# Side-chain replacements in a nanobody against a Clostridia kinase

Our target is a kinase from Clostridia, possibly just one domain of it: MRLQTVQDALNQKNIRFEYTEEDGCGSLDFMFRGLKFHVWEYHDGVWGAETNIYEAGRSEDIEGDYEEKIAGEILSWPDMINN

Our starting nanobody, numbered sequentially along the chain, is: QVQLVESGGGSVQAGGSLRLSCAASGSSVSDLRTGWYRQAPGKQRELVAAILTSGSTTYADFVKGRFTISRDNAKNTVYLQMNSLKPEDTAVYYCKARPLRSLVRTGEYDYWGQGTQVTVSS

Modelled complex:
Amino acid sequence: MRLQTVQDALNQKNIRFEYTEEDGCGSLDFMFRGLKFHVWEYHDGVWGAETNIYEAGRSEDIEGDYEEKIAGEILSWPDMINN
Amino acid sequence: QVQLVESGGGSVQAGGSLRLSCAASGSSVSDLRTGWYRQAPGKQRELVAAILTSGSTTYADFVKGRFTISRDNAKNTVYLQMNSLKPEDTAVYYCKARPLRSLVRTGEYDYWGQGTQVTVSS
């Protein structure tokens, strides 16, 4: 199972997600505040993820420490336990 | 459907320079993960350089700062500037592109150009 750092961040924030895996690449799909988010790994000569985590309407590639960057953004989100 | 046309290959002496071009149609290069691969006779195809939709670049270790990948969105073209060429750089160079998954309604495969020959003589 891949994207474990991102999954741990989602679990810490009590955000439900769907995990799938194809051709050795992990994919996460989830909802936050009524918006759909994704984290989709790719390996085109370098590991990275396509994600809209910074802006729900804008998907972009992130490489390098992409799990840490994405997890860091998720952990910065408001808690979902209000109400 | 994405189409890719390479140009700029040719023969050059060692130490020389060439610029390869990959003109794309059917999609904006800003929505494509693109890269240059090469295949020498009797060898497997190998990555040379890639440029992601973010504009971030990566290079194979053997490039060692001699090549630069770049993108011109207005011309819908990706370039490979090849400097300090060595005889071991002799190969057919291929452009490859893969669209962002968020922009594809069906599973799409990698798109490849026809290849352009680079020959570096000593």

Every structure and binding outcome we discuss comes from a model, and none has been measured.

## T58L

We begin in the binder's CDR2, where Thr58 rests against the target's Val46, and replace it with leucine. The variant comes out behind the starting design in the prediction, so the start remains our baseline.

Leu58 still touches Val46, but the binder's Arg33 loses its salt bridge to the target's Asp44. The larger side chain may shift the binder enough to disturb that pair.

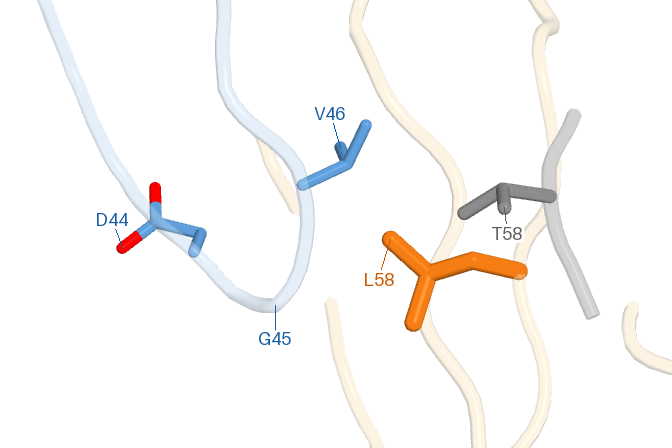
T58L is shown with the old side chain in gray, the new one in orange, and target residues Asp44, Gly45 and Val46 in blue. In every panel, a dashed line is a polar contact in that particular model; only those that persist from model to model count as bonds in the text.

## L52I

Also in CDR2, Leu52 lies against the target's Tyr42 and Glu63. Isoleucine keeps its size and moves the branch closer to the backbone. The replacement is predicted to be tolerated, without a gain, and we keep leucine.

Ile52 holds on to Glu63 and trades Tyr42 for Asp61, apparently an even exchange.

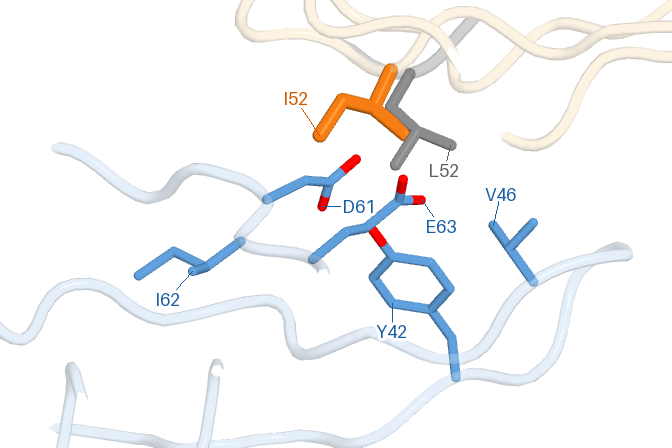
L52I is shown with target residues Tyr42, Asp61, Ile62 and Glu63.

## L32I

Now take the same replacement in CDR1, at Leu32, which has no steady contact with the target. This variant outperforms the baseline in silico, and we carry it forward.

Ile32 makes no lasting contact either, although the binder's Arg98 now leans on the target's Tyr42. An indirect effect on how the loops sit is plausible.

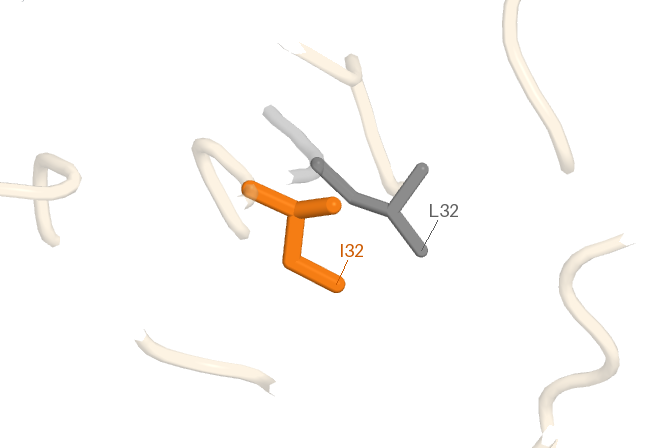
L32I is shown with no target residue close enough to draw.

## S102A

In CDR3, Ser102 hydrogen-bonds to the target's Glu50 through both its backbone and its side chain. Alanine removes the hydroxyl. The variant is expected to be a stronger binder, making L32I/S102A our baseline.

Ala102 keeps the backbone bond to Glu50. A hydroxyl must give up water to enter an interface, and perhaps this one did not repay that cost.

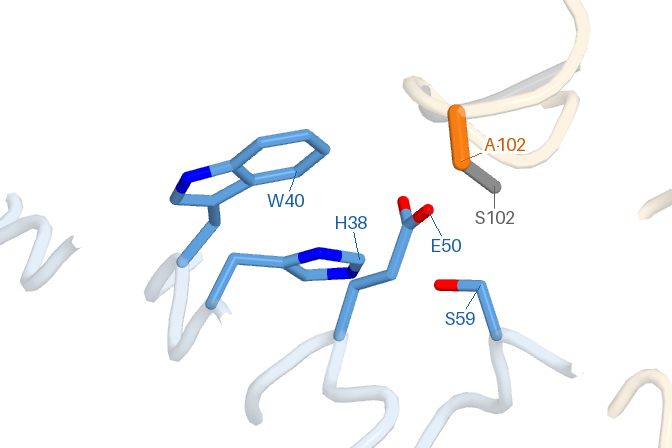
S102A appears with target residues His38, Trp40, Glu50 and Ser59.

## R98L

Arg98, in CDR3, touches the target's Tyr42 and forms a salt bridge with Asp44. What happens with leucine here? The variant is far inferior by the score, and arginine stays.

Leu98 still meets Tyr42 but cannot pair with Asp44, and the binder's Arg33 also stops packing against that aspartate. Removing a positive charge beside an acidic patch probably contributes to the loss.

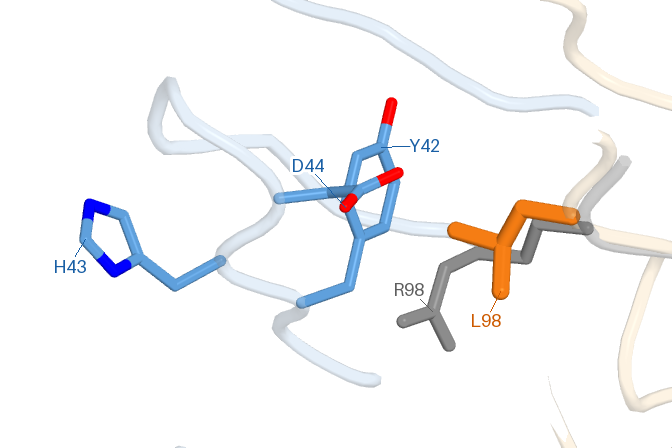
R98L is drawn beside target residues Tyr42, His43 and Asp44.

## R101L

Further along CDR3, Arg101 lies against the target's Trp40 while its backbone bonds to Glu50. It too becomes leucine. The replacement is predicted to be severely damaging.

The model cannot place this variant with confidence, so we have no new contacts to read. Arginine's long, flat-ended cation may suit the tryptophan ring in a way that leucine cannot.

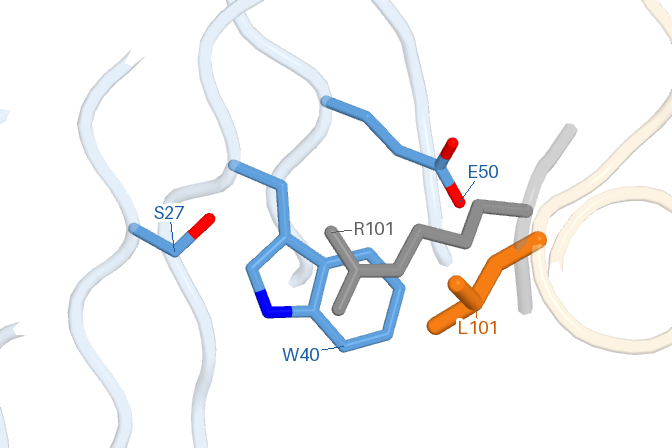
R101L is laid onto the earlier design's pose, with target residues Ser27, Trp40 and Glu50.

## S28N

Back in CDR1, Ser28 has no regular partner on the target, and we exchange it for asparagine. The prediction puts the variant about level with the baseline, which stays as it is.

Asn28 finds no partner either, as we might expect when one small polar residue replaces another outside the interface.

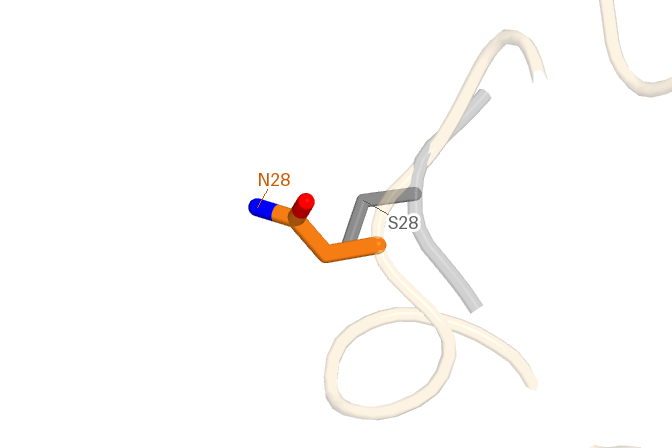
S28N is shown without target residues, since none is near enough.

## R33E

Arg33, in CDR1, touches the target's Tyr42 and Asp44, hydrogen-bonds to the Asp44 backbone, and forms salt bridges with Asp44 and Glu63. Glutamate reverses its charge. This variant is expected to be a much weaker binder.

No reliable bound arrangement emerges. Repulsion from the target's carboxylates is likely, though losing arginine's own interactions could be enough.

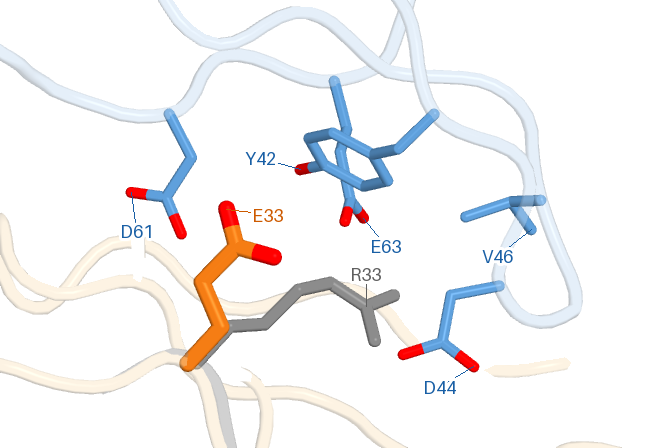
R33E is laid onto the earlier design's pose, among target residues Tyr42, Asp44, Asp61 and Glu63.

## L100P

Leu100, in CDR3, sits against the target's Glu50 and Glu60. We put in proline, whose ring constrains the backbone. The variant comes out far behind in the prediction.

Pro100 only grazes Glu50. Elsewhere, the binder's Arg33 and Tyr37 lose their hydrogen bonds to the target's Asp44 backbone, and Arg33 swaps Glu63 for Asp61 as a partner. Poorer packing here seems to unsettle other parts of the interface.

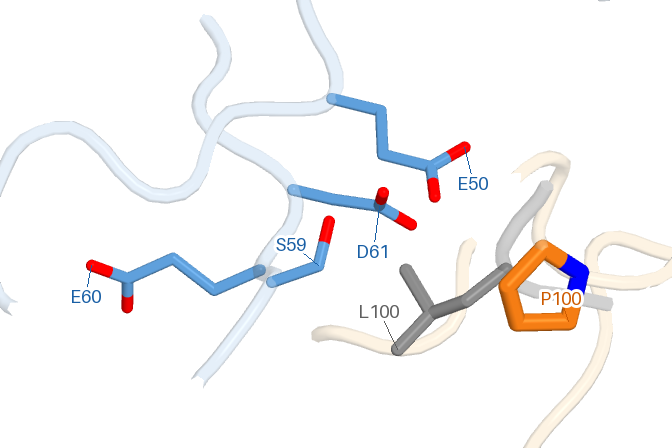
L100P appears with target residues Glu50, Ser59, Glu60 and Asp61.

## R33W

We return to Arg33 and its contacts with the target's Tyr42, Asp44 and Glu63, this time with tryptophan. The variant underperforms heavily in silico.

Its position on the target is uncertain. Tryptophan offers a broad surface and a hydrogen-bond donor, but these apparently cannot stand in for salt bridges.

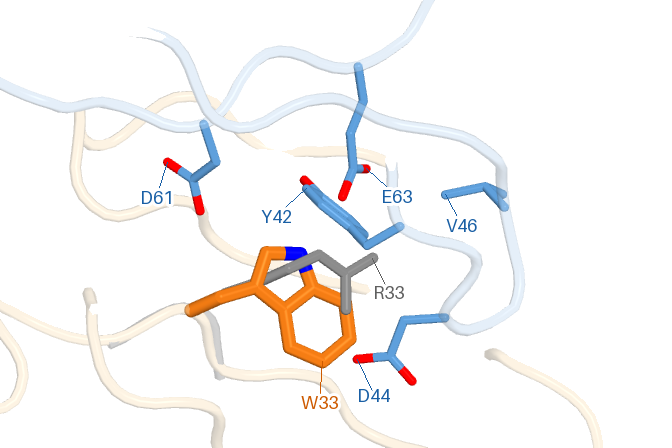
R33W is overlaid on the earlier design's pose, with target residues Tyr42, Asp44 and Glu63.

## R33T

Next, small, polar threonine takes the place of Arg33, which bridges the target's Asp44 and Glu63. By the score, the result is greatly inferior to the baseline.

The model gives no trustworthy complex. Threonine is uncharged and probably too short to span those acids.

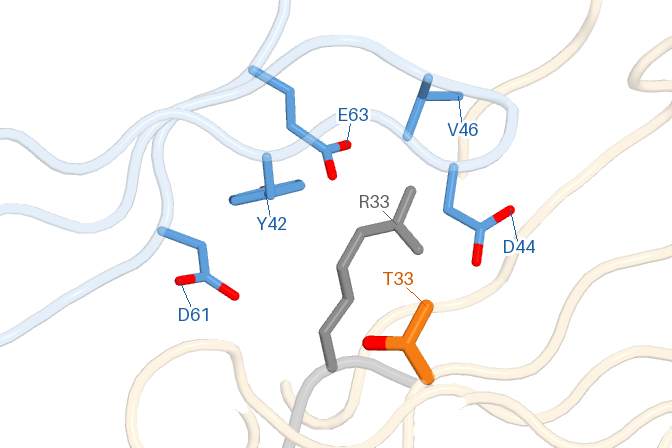
R33T is shown with target residues Tyr42, Asp44 and Glu63.

## L100R

The binder's Leu100 touches the acidic target residues Glu50 and Glu60, and arginine brings a positive charge to that spot. This replacement is predicted to be highly damaging.

Arg100 lies against Glu50 and Ser59 without forming a salt bridge. The binder's Arg33 again switches from Glu63 to Asp61, and it loses its packing and backbone hydrogen bond with Asp44. Taken with proline, this suggests that leucine's fit matters here, and that nearby acids do not guarantee a place for a cation.

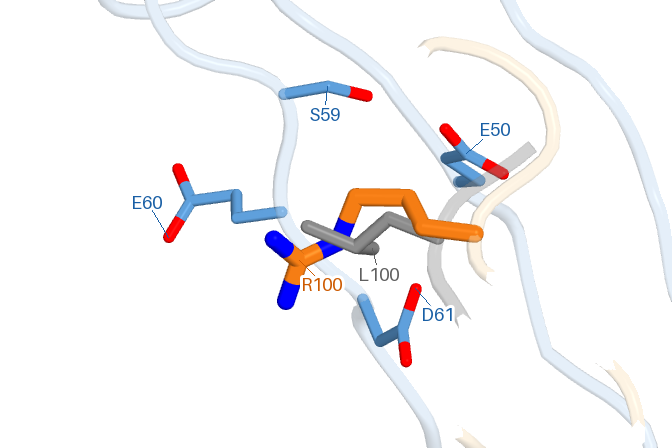
L100R is drawn with target residues Glu50, Ser59, Glu60 and Asp61.

## R33N

Asparagine puts a neutral amide where the binder's Arg33 engages the target's Tyr42, Asp44 and Glu63. We get a variant that is expected to bind far more weakly.

The model settles on no dependable placement. An amide can donate hydrogen bonds, but it presumably lacks the reach and charge needed here.

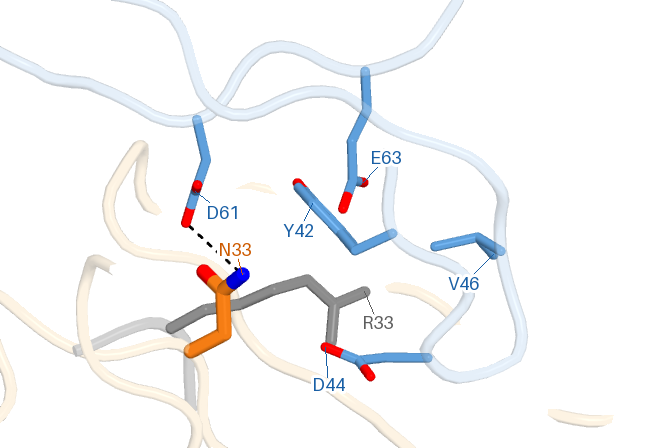
R33N appears among target residues Tyr42, Asp44 and Glu63.

## E108K

Glu108, in CDR3, makes no steady contact with the target, and lysine reverses its charge. The replacement is predicted to be advantageous, so our baseline becomes L32I/S102A/E108K.

Lys108 has no steady contact either. The binder's Leu100 gains a contact with the target's Ser59, while Arg98 loses its salt bridge to Asp44. These shifts do not clearly explain the gain, which may reflect longer-range attraction to an acidic surface. Notice, too, that the lost bridge seems dispensable here, so it may not be the whole explanation for R98L.

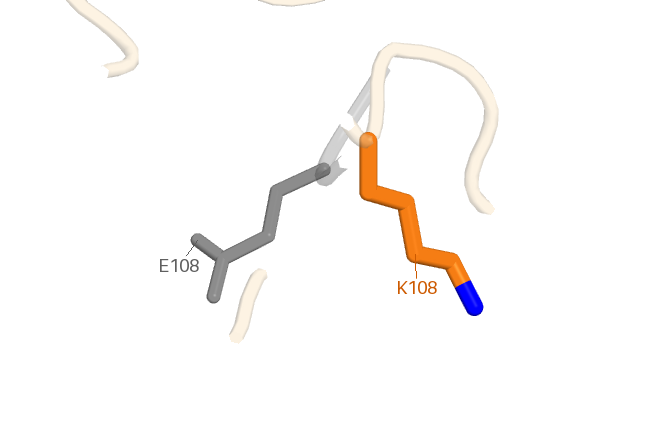
E108K is shown with no target residue within drawing distance.

## L52Y

In this baseline, Leu52 of CDR2 rests on the target's Asp61, Ile62 and Glu63. We replace it with the larger, aromatic tyrosine. In silico, the variant underperforms by a wide margin.

Tyr52 touches Tyr42 and Glu63. The target's Glu63 loses its bonds to the binder's Arg33 and Thr58, and Asp44 loses a hydrogen bond to the binder's Tyr37. Since isoleucine was tolerated earlier, the ring probably crowds a space suited to something leucine-sized.

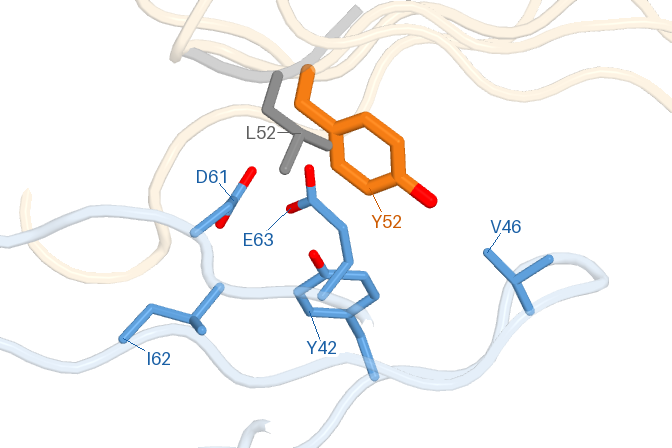
L52Y is shown with target residues Tyr42, Asp61, Ile62 and Glu63.

## K96L

Lys96, at the base of CDR3, lies against the target's Asp44 and forms a salt bridge with it. Leucine offers hydrocarbon without the charge. The prediction leaves this variant far behind the baseline.

Leu96 still touches Asp44, but the bridge is gone, and the binder's Arg33 loses its packing and backbone hydrogen bond there. The binder's Asp110 is no longer close to Asp44, yet any relief from repulsion appears too small to make up for the missing lysine.

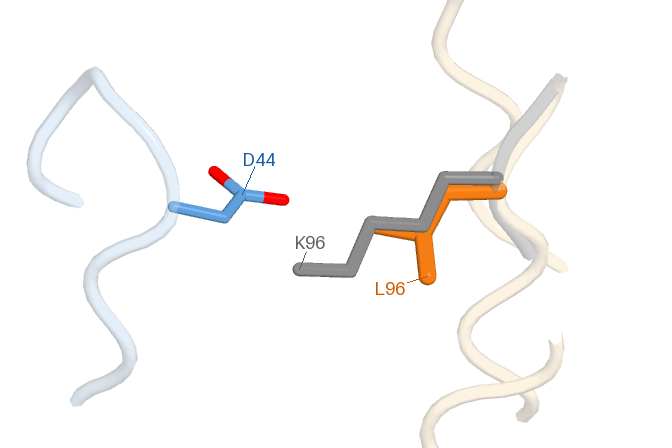
K96L is drawn beside the target's Asp44.

## R33Y

Consider tyrosine, a ring with a hydroxyl, in place of the Arg33 that contacts the target's Tyr42, Asp44 and Glu63. The variant is expected to be a far weaker binder.

It cannot be positioned confidently on the target. As with the other replacements here, the likely problem is the loss of a long, positively charged hydrogen-bond donor.

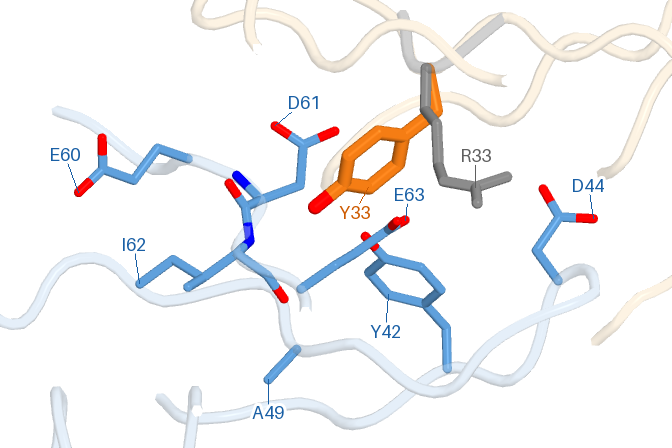
R33Y is laid onto the earlier design's pose, with target residues Tyr42, Asp44, Asp61 and Glu63.

## L32I/S102A/E108K

The best design overall carries L32I/S102A/E108K and comes out far ahead of the start in the prediction, with moderate confidence in its modelled interface.

Its sequence is: QVQLVESGGGSVQAGGSLRLSCAASGSSVSDIRTGWYRQAPGKQRELVAAILTSGSTTYADFVKGRFTISRDNAKNTVYLQMNSLKPEDTAVYYCKARPLRALVRTGKYDYWGQGTQVTVSS

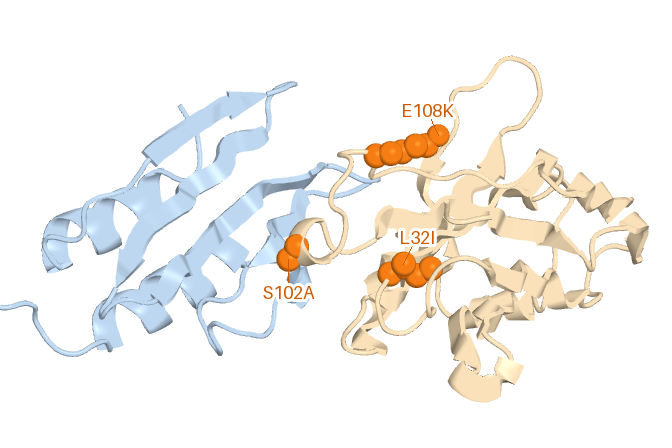
The whole final complex has the target in pale blue, the binder in pale orange, and side chains that differ from the start as orange spheres.

So what does this target want? The predictions favor well-placed positive charge against its acidic surface. On the binder, that means Arg33 reaching the target's Asp44 and Glu63, Lys96 pairing with Asp44, and Arg98 and Arg101 lying against Tyr42 and Trp40, respectively.

They also favor medium-sized aliphatic side chains at binder positions 52 and 100, and alanine over serine at 102, where the backbone holds the target's Glu50. Away from direct contact, they prefer isoleucine at 32 and lysine at 108. The binder's Tyr37, Leu47 and Thr53 add modelled contacts with Asp44, Gly45 and Asp61, though no variant tests them.

What the predictions disfavor is replacing Arg33, trading the cations at 96, 98 or 101 for leucine, enlarging Leu52 to tyrosine or Thr58 to leucine, and putting proline or arginine at 100.